User: The target is a nucleotidyltransferase family protein from Alphaproteobacteria, and the binder is a nanobody.
Target sequence: MTEAVSGRQQAHEPATLTNGRPRRHVRPSVLLERYRNEIRSIVTRHRGANPRVFGSVLRGTDTEDSDLDLLVDPGPGQRMTLFDLSAMFCEIEDLLQIPIDVQTTGGMPTRICEQIEREAQPV
Starting nanobody: QVQLQESGGGLVQAGGSLRLSCAASGSTSGISLMGWYRQAPGKEREFVAAIYRSRPTFYADSVKGRFTISRDNAKNTVYLQMNSLKPEDTAVYYCAVLDRSSGYEYYWGQGTQVTVSS

Modelled complex:
Amino acid sequence: MTEAVSGRQQAHEPATLTNGRPRRHVRPSVLLERYRNEIRSIVTRHRGANPRVFGSVLRGTDTEDSDLDLLVDPGPGQRMTLFDLSAMFCEIEDLLQIPIDVQTTGGMPTRICEQIEREAQPV
Amino acid sequence: QVQLQESGGGLVQAGGSLRLSCAASGSTSGISLMGWYRQAPGKEREFVAAIYRSRPTFYADSVKGRFTISRDNAKNTVYLQMNSLKPEDTAVYYCAVLDRSSGYEYYWGQGTQVTVSS
């Protein structure tokens, strides 16, 4: 439930975003390219830094039904919390109108964290 | 420009329940995210839960399954239903909001005391 994506009726309807609206059907890689600076600005103003992509966008396999997976660090000297991550998530979802997964390394198993850190590519 | 008023705190025995409320007033049209933090004596303020519109975003691991955040957008009020309370939940609970219209400023309430006796 922490990655609150509803599975009900996915075969007939787009995924429902946290803001209650149907998603757009645009590849996340396309939106990333167009809105890169806005995403960076959102992350910075909410005590984050160094946004990076992973998952299907990183691998170049994203489709119009893919999520955008983002990893962020706390900003230098900042006490970034889950409230800050919530703000980033909400604002990026509103900006892009596709499903967004915003994570930080502190919430991941160590092995998965090391793999994502090694592979993730800057926004 | 946003004013927050918490209520619903008090003294309760372990295993009991409380419901906190936080009403936002003033220039509320820009409020996007609401949530709760808490601070126990001698500790730093810690995140509890947050909600966007009517959907919770995150809960702290220490409260998952016991606390439920909800929101009445017409009243600009966020609630925290706290069940199965433990002495470790004793803290001052603070409401927090994010206001888009003020350059994404965070606003805090004055806090309400929750005390859970063993």
């Amino acid at each position: 439930m922490t990655e609150a994506v509803s599975g009900r009726q996915q075969a007939h309807e787009p995924a429902t975003l946290t803001n209650g609206r149907p998603r757009r059907h645009v590849r996340p890689s396309v939106l990333l390219e167009r809105y890169r600076n806005e995403i960076r600005s959102i992350v910075t103003r909410h005590r984050g830094a160094n946004p990076r992509v992973f998952g299907s966008v990183l691998r170049g396999t994203d489709t119009e039904d893919s999520d955008l997976d983002l990893l962020v660090d706390p900003g230098p000297g900042q006490r970034m919390t889950l409230f800050d991550l919530s703000a980033m998530f909400c604002e990026i979802e509103d900006l892009l109108q596709i499903p967004i997964d915003v994570q930080t390394t502190g919430g991941m198993p160590t092995r998965i964290c090391e793999q994502i850190e090694r592979e993730a590519q800057p926004v | 420009q946003v004013q927050l008023q918490e209520s619903g705190g008090g003294l309760v025995q372990a295993g009991g329940s409380l419901r906190l409320s936080c009403a936002a007033s003033g220039s509320t049209s820009g409020i996007s995210l609401m949530g709760w933090y808490r601070q126990a004596p001698g500790k730093e303020r810690e995140f509890v839960a947050a909600i966007y519109r009517s959907r919770p975003t995150f809960y702290a691991d220490s409260v998952k399954g016991r606390f439920t955040i909800s929101r009445d957008n017409a009243k600009n009020t966020v609630y925290l239903q706290m069940n199965s309370l433990k002495p470790e939940d004793t803290a001052v609970y603070y409401c927090a909001v994010l206001d888009r219209s003020s350059g994404y400023e965070y606003y805090w309430g004055q806090g309400t005391q929750v005390t859970v006796s063993s």
Every statement about binding here comes from computed structure predictions, not from measurements. Residues are numbered sequentially along each chain. What happens in the Ser54Asn mutant?

Model: It is predicted to bind worse, so the starting design stays the best design so far. Ser54 is in CDR2 and has no steady contact with the target; Asn54 only grazes target Thr18. The binder also shifts. Its Leu98 and Arg100 gain contacts, the latter with target Thr18 and Asn19, but Phe47 and Ala50 both lose their packing on target Phe83. That lost nonpolar contact may outweigh the new polar ones.

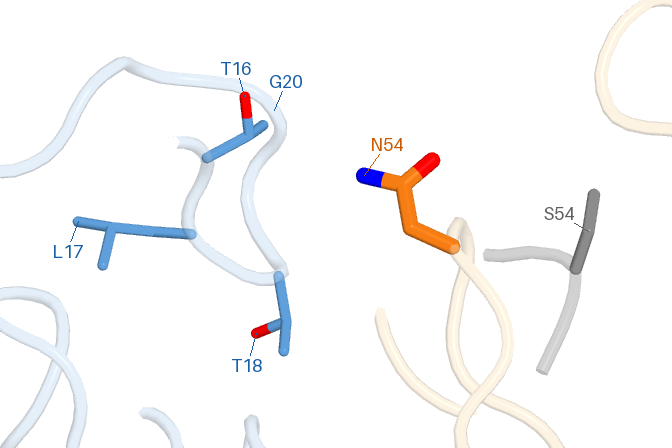
Ser54Asn, with the old side chain in gray, the new one in orange and target residues Thr16, Leu17, Thr18 and Gly20 in blue. In every panel, a dashed line is a polar contact in that particular model; some don't hold up in repeat predictions, and the text doesn't count them.

User: Phe58 is also in CDR2. What does the Phe58Leu replacement do to the starting design?

Model: This mutant, too, comes with a predicted loss, and the starting design is kept. Phe58 packs against target Leu82, Leu85 and Ser86, whereas Leu58 reaches only Leu82. Binder Thr57 also loses its packing on target Ser86, and Tyr106 its packing on target Asp84. A likely reason is size: leucine is smaller than phenylalanine and covers less of the surface here.

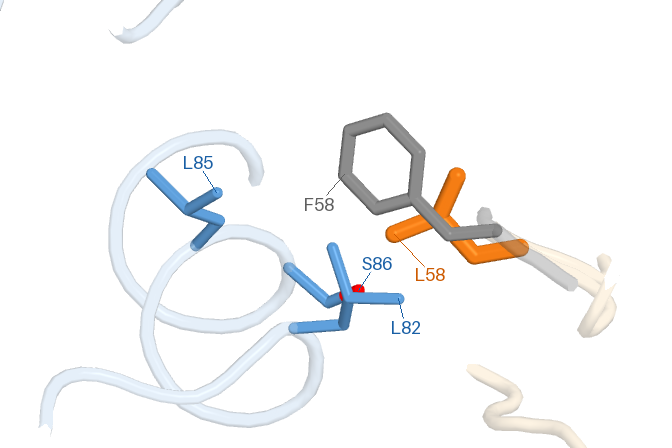
Phe58Leu, shown with target residues Leu82, Leu85 and Ser86.

User: And Tyr52Pro, again on the starting design? Tyr52 seems busy: it packs on target Asn19 and Cys90 and hydrogen-bonds to target Asp94.

Model: The mutant is predicted to bind better and becomes the best design so far, even though Pro52 has no steady contact with the target. The binder shifts, and Tyr104 in CDR3 now makes a hydrogen bond to target Asp94. Tyr106 gains packing on target His46, and Phe58 moves onto target Val5. In exchange, Thr57 loses its hydrogen bond and packing at target Ser86. One inference is that Tyr104 makes up for part of what Tyr52 did, but the contacts don't fully explain the gain.

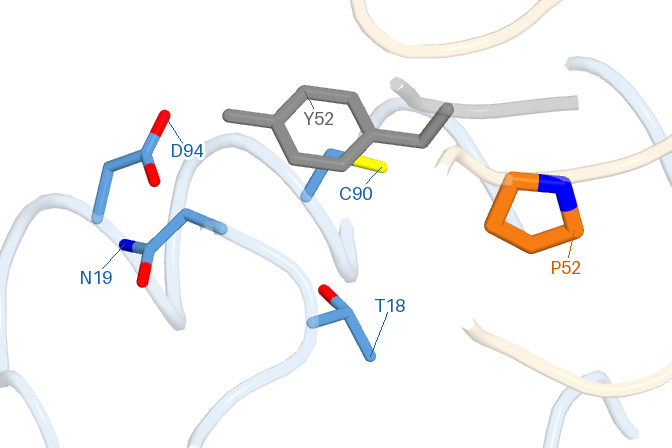
Tyr52Pro, shown with target residues Thr18, Asn19, Cys90 and Asp94.

User: With Pro52 in place, what about Phe58His?

Model: It brings another predicted gain, so His58 joins Pro52 in the best design so far. In the shifted pose, Phe58 packs on target Val5; His58 packs on target Leu82 instead. Histidine is smaller and more polar than phenylalanine, which may suit this spot better now that the binder has moved. That is tentative, since one contact has simply been traded for another.

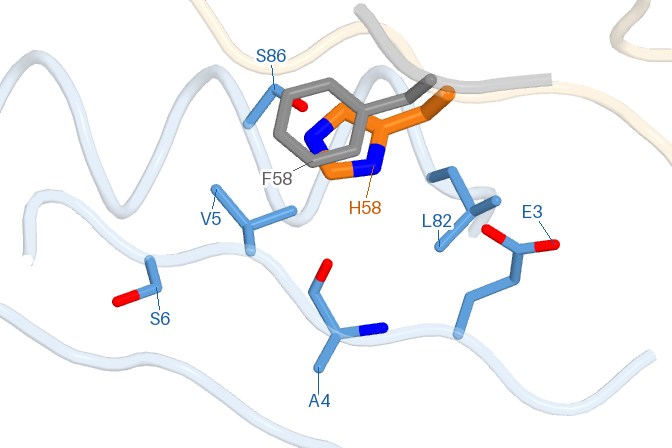
Phe58His, shown with target residues Glu3, Ala4, Val5, Ser6, Leu82 and Ser86.

User: Next door is Tyr59. Does Tyr59Phe matter?

Model: Hardly: the prediction is about level with the best design so far, which stays unchanged. Both Tyr59 and Phe59 lightly brush target Leu82. The replacement removes a hydroxyl group but keeps the aromatic ring, and that hydroxyl makes no recorded contact with the target. Ala50 loses its packing on target Phe83, with no visible cost in the ranking.

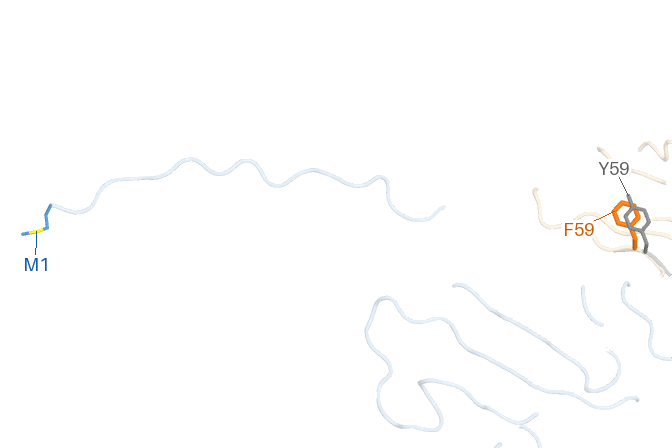
Tyr59Phe, shown with target residue Met1.

User: In CDR1, Gly35 sits close to target Phe83 without really packing on it. What does Gly35Ile do?

Model: It causes a large predicted loss, and Gly35 is retained. Ile35 does pack on target Phe83, but the binder shifts and two framework contacts disappear: the hydrogen bond from Tyr37 to target Thr81 and the salt bridge from Glu44 to target Arg79. Glycine has no side chain, so the likely problem is bulk: isoleucine gains one contact while pushing better ones out of place.

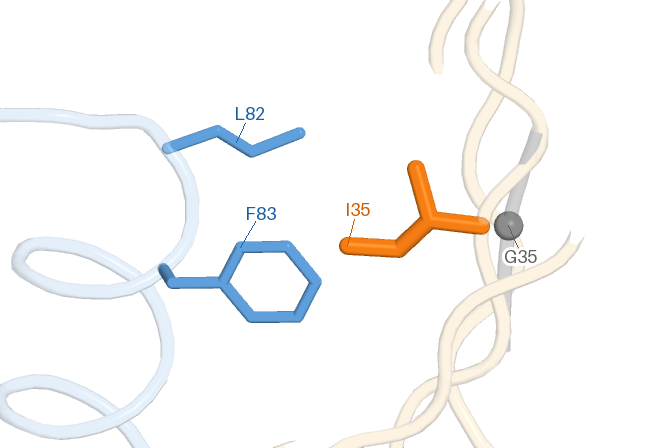
Gly35Ile, shown with target residues Leu82 and Phe83.

User: Val97, in CDR3, also lies near target Phe83. How does the Val97Asn mutant fare?

Model: It is predicted to bind worse, so Val97 remains. Valine and asparagine both touch target Phe83 only lightly. Elsewhere, Arg55 gains packing on target Thr18 and Phe89, while Glu44 loses its packing on target Arg79. A polar side chain next to a nonpolar aromatic ring is a plausible reason for the drop.

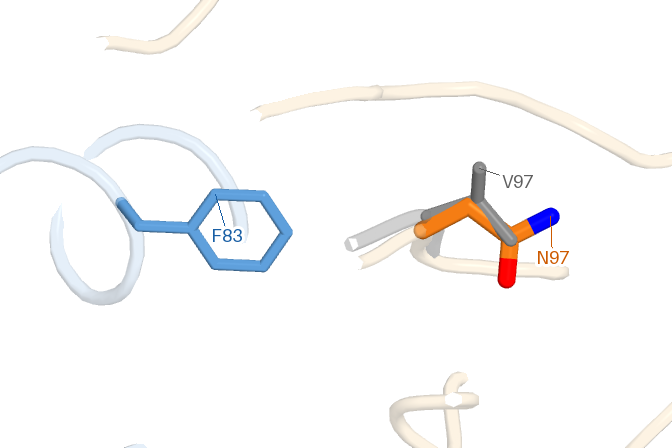
Val97Asn, shown with target residue Phe83.

User: Leu98 packs on target Ala87. Would a larger side chain, Leu98Phe, change much?

Model: Yes, for the worse: the predicted loss is large, and Leu98 stays. Phe98 actually touches more of the target, packing on Phe83, Ser86, Ala87 and Cys90, and Arg100 picks up new contacts with target Thr18, Asn19 and Cys90. But the binder shifts, Leu33 loses target Ser86 and Ala87, and Phe47 loses target Thr81. The ring is probably too big to fit without disturbing its neighbors. More contacts at one position don't guarantee a better design.

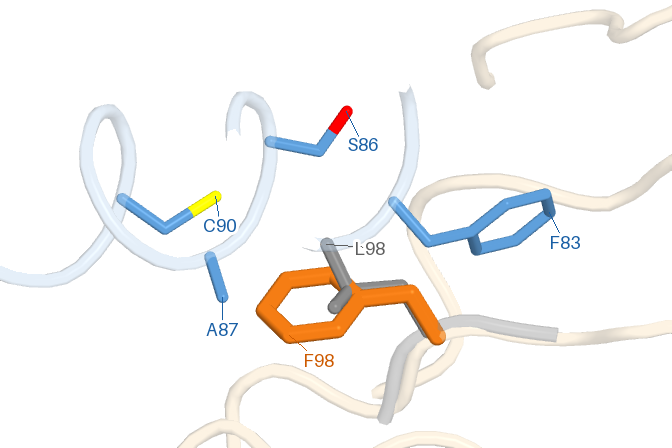
Leu98Phe, shown with target residues Phe83, Ser86, Ala87 and Cys90.

User: Back to position 58, which now holds histidine. What about His58Pro?

Model: The mutant is predicted to bind worse, and His58 is kept. Both side chains pack on target Leu82, and no other contact changes, so the contacts don't explain the result. Proline's rigidity might play a part, but nothing here shows that it does.

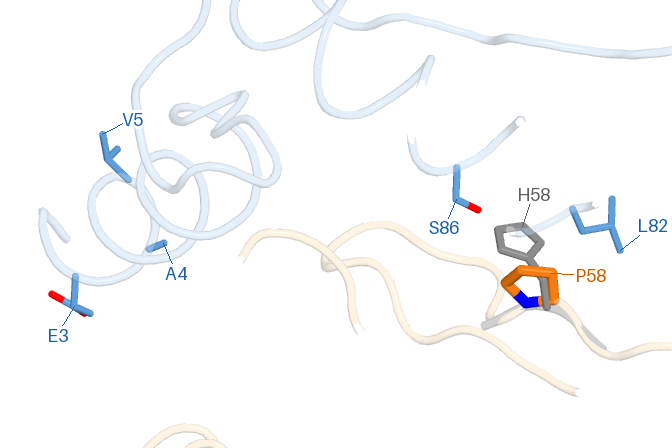
His58Pro, shown with target residues Glu3, Ala4, Val5, Leu82 and Ser86.

User: Now a double mutant: Leu33Trp in CDR1 with Ala96Trp in CDR3. Both original residues pack on target Phe83.

Model: The pair gives a large predicted loss, and neither replacement is carried forward. The binder settles in a different pose. Trp33 packs on target Leu82, Ser86 and Phe89, and Trp96 on target Leu82, so both lose target Phe83. Two much larger side chains probably can't fit where Leu33 and Ala96 did. Since they were changed together, the loss can't be assigned to either one.

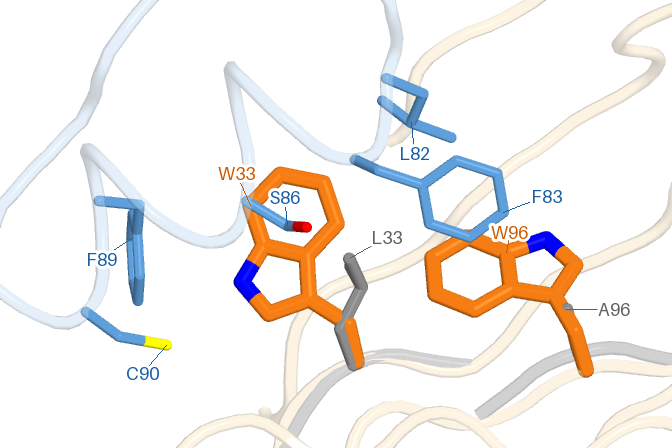
Leu33Trp and Ala96Trp, shown with target residues Leu82, Phe83, Ser86, Phe89 and Cys90.

User: What about Tyr59Thr together with Tyr106Leu?

Model: Again the mutant is predicted to bind far worse, and both tyrosines stay. Thr59 still only brushes target Leu82. The bigger change is in CDR3: Tyr106 hydrogen-bonds to target His46 and Asp84 and packs on His46, Phe83 and Ala87, while Leu106 keeps only the packing on Phe83. Leucine can't make those side-chain hydrogen bonds, which is a likely contributor. Still, Tyr106Leu was not tried alone, so its share of the loss is unproven.

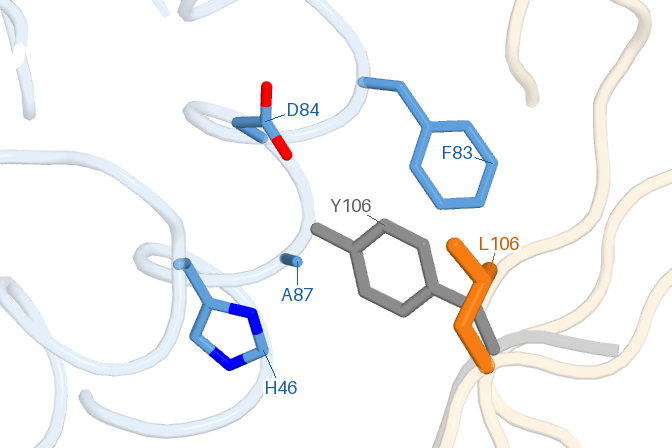
Tyr106Leu from the double mutant, shown with target residues His46, Phe83, Asp84 and Ala87.

User: Tyr104 packs on target Glu91 and Asp94 and hydrogen-bonds to Asp94. With two acids there, what does Tyr104Arg do?

Model: It is predicted to bind far worse, and Tyr104 is retained. Opposite charges might suggest a good match, yet the prediction gives no reliable placement for Arg104, so its contacts can't be read. The inference is modest: charge attraction alone doesn't replace what the tyrosine ring and hydroxyl provide here.

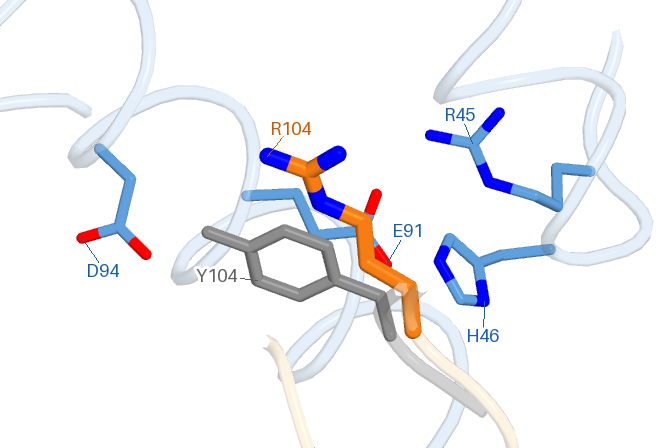
Tyr104Arg, shown with target residues Arg45, His46, Glu91 and Asp94.

User: Consider Ser54Asn again, now combined with His58Leu in the best design so far.

Model: This double mutant is predicted to bind better, so Asn54 and Leu58 are carried forward alongside Pro52. Asn54 now packs on target Thr18 and hydrogen-bonds to its backbone, where Ser54 only grazed it. Leu58 keeps the packing on target Leu82. Arg55 gains packing on target Thr18 and Phe89, though Ala50 loses target Phe83. The amide side chain of asparagine, longer than serine's, probably helps it reach Thr18. Both replacements resemble ones that ranked worse in the starting design, so context matters, and the gain can't be divided between them.

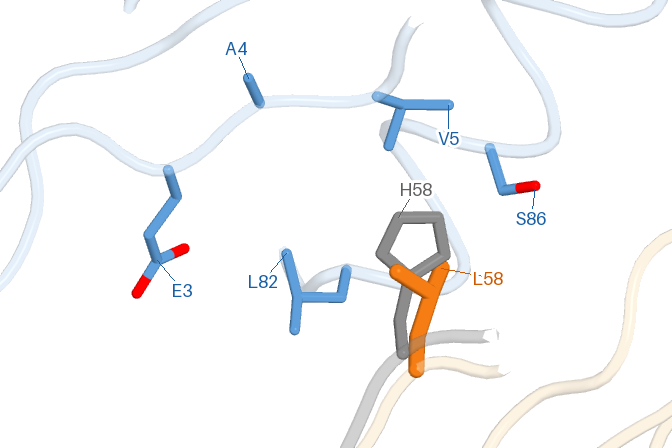
His58Leu from the double mutant, shown with target residues Glu3, Ala4, Val5, Leu82 and Ser86.

User: On that design, does Val97Ile change anything?

Model: It makes no real difference in the predictions, and Val97 stays. Both side chains lightly touch target Phe83. Isoleucine is only slightly larger and just as nonpolar, which fits the flat result.

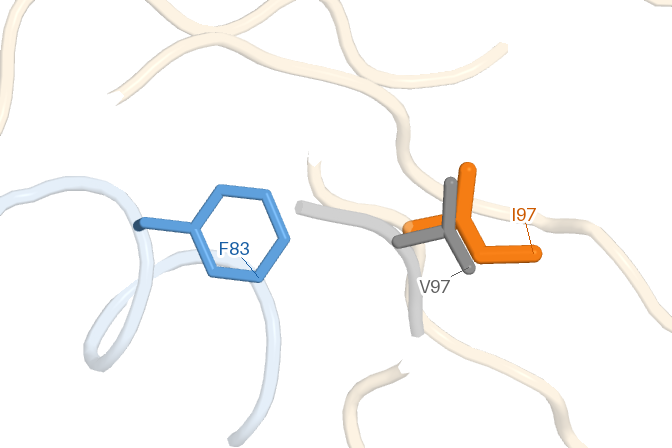
Val97Ile, shown with target residue Phe83.

User: Arg100, in CDR3, forms a salt bridge with target Asp94. What does reversing its charge with Arg100Glu do?

Model: Surprisingly little: the mutant ranks about equal to the best design so far, which is left as it is. Glu100 places a negative charge near the negative Asp94, so a loss would be the natural guess. The salt bridge may contribute little to the predicted binding, but the contacts don't say why.

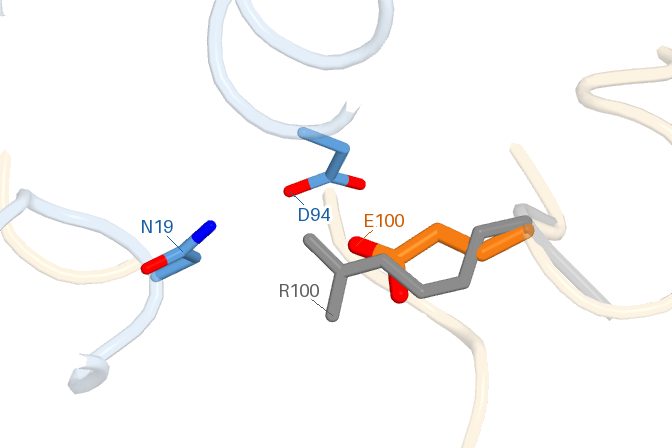
Arg100Glu, shown with target residues Asn19 and Asp94.

User: So which design comes out best overall?

Model: The one carrying Tyr52Pro, Ser54Asn and Phe58Leu, with a large predicted gain over the starting design.
Final nanobody: QVQLQESGGGLVQAGGSLRLSCAASGSTSGISLMGWYRQAPGKEREFVAAIPRNRPTLYADSVKGRFTISRDNAKNTVYLQMNSLKPEDTAVYYCAVLDRSSGYEYYWGQGTQVTVSS

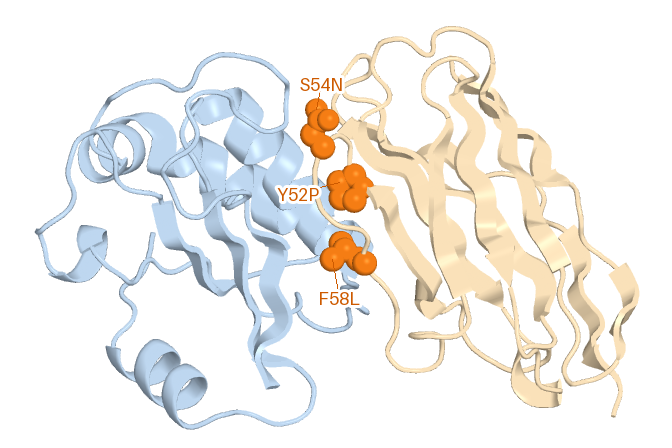
The whole final complex, with the target in pale blue, the binder in pale orange and the side chains that differ from the start as orange spheres.

User: What does this target want from a binder?

Model: The predictions favor a nonpolar patch around target Phe83, ringed by polar contacts. Leu33, Phe47 and Ala96 pack on Phe83, and Leu98 sits beside target Ala87 and Cys90. Keep position 98 at leucine's size, leave Gly35 without a side chain, and be wary of tryptophan at 33 and 96, which failed as a pair. Position 97 accepts valine or isoleucine, but not asparagine.

Around that patch, Tyr104 serves target Glu91 and Asp94, and arginine is a poor substitute. Tyr106 bonds to target His46 and Asp84; keeping it looks wise, though its loss was only seen alongside another change. Tyr37 bonds to target Thr81 and Glu44 pairs with target Arg79. Neither was replaced, but both contacts vanish in the poor Gly35Ile mutant.

In CDR2, proline is favored over tyrosine at 52. Asparagine at 54 and leucine at 58 are favored together once Pro52 is present, reaching target Thr18 and Leu82; proline at 58 is best avoided. Position 59 tolerates phenylalanine, and position 100 tolerates either charge. The broader lesson is to judge a replacement by what the whole interface keeps, and to retry it when the surroundings change.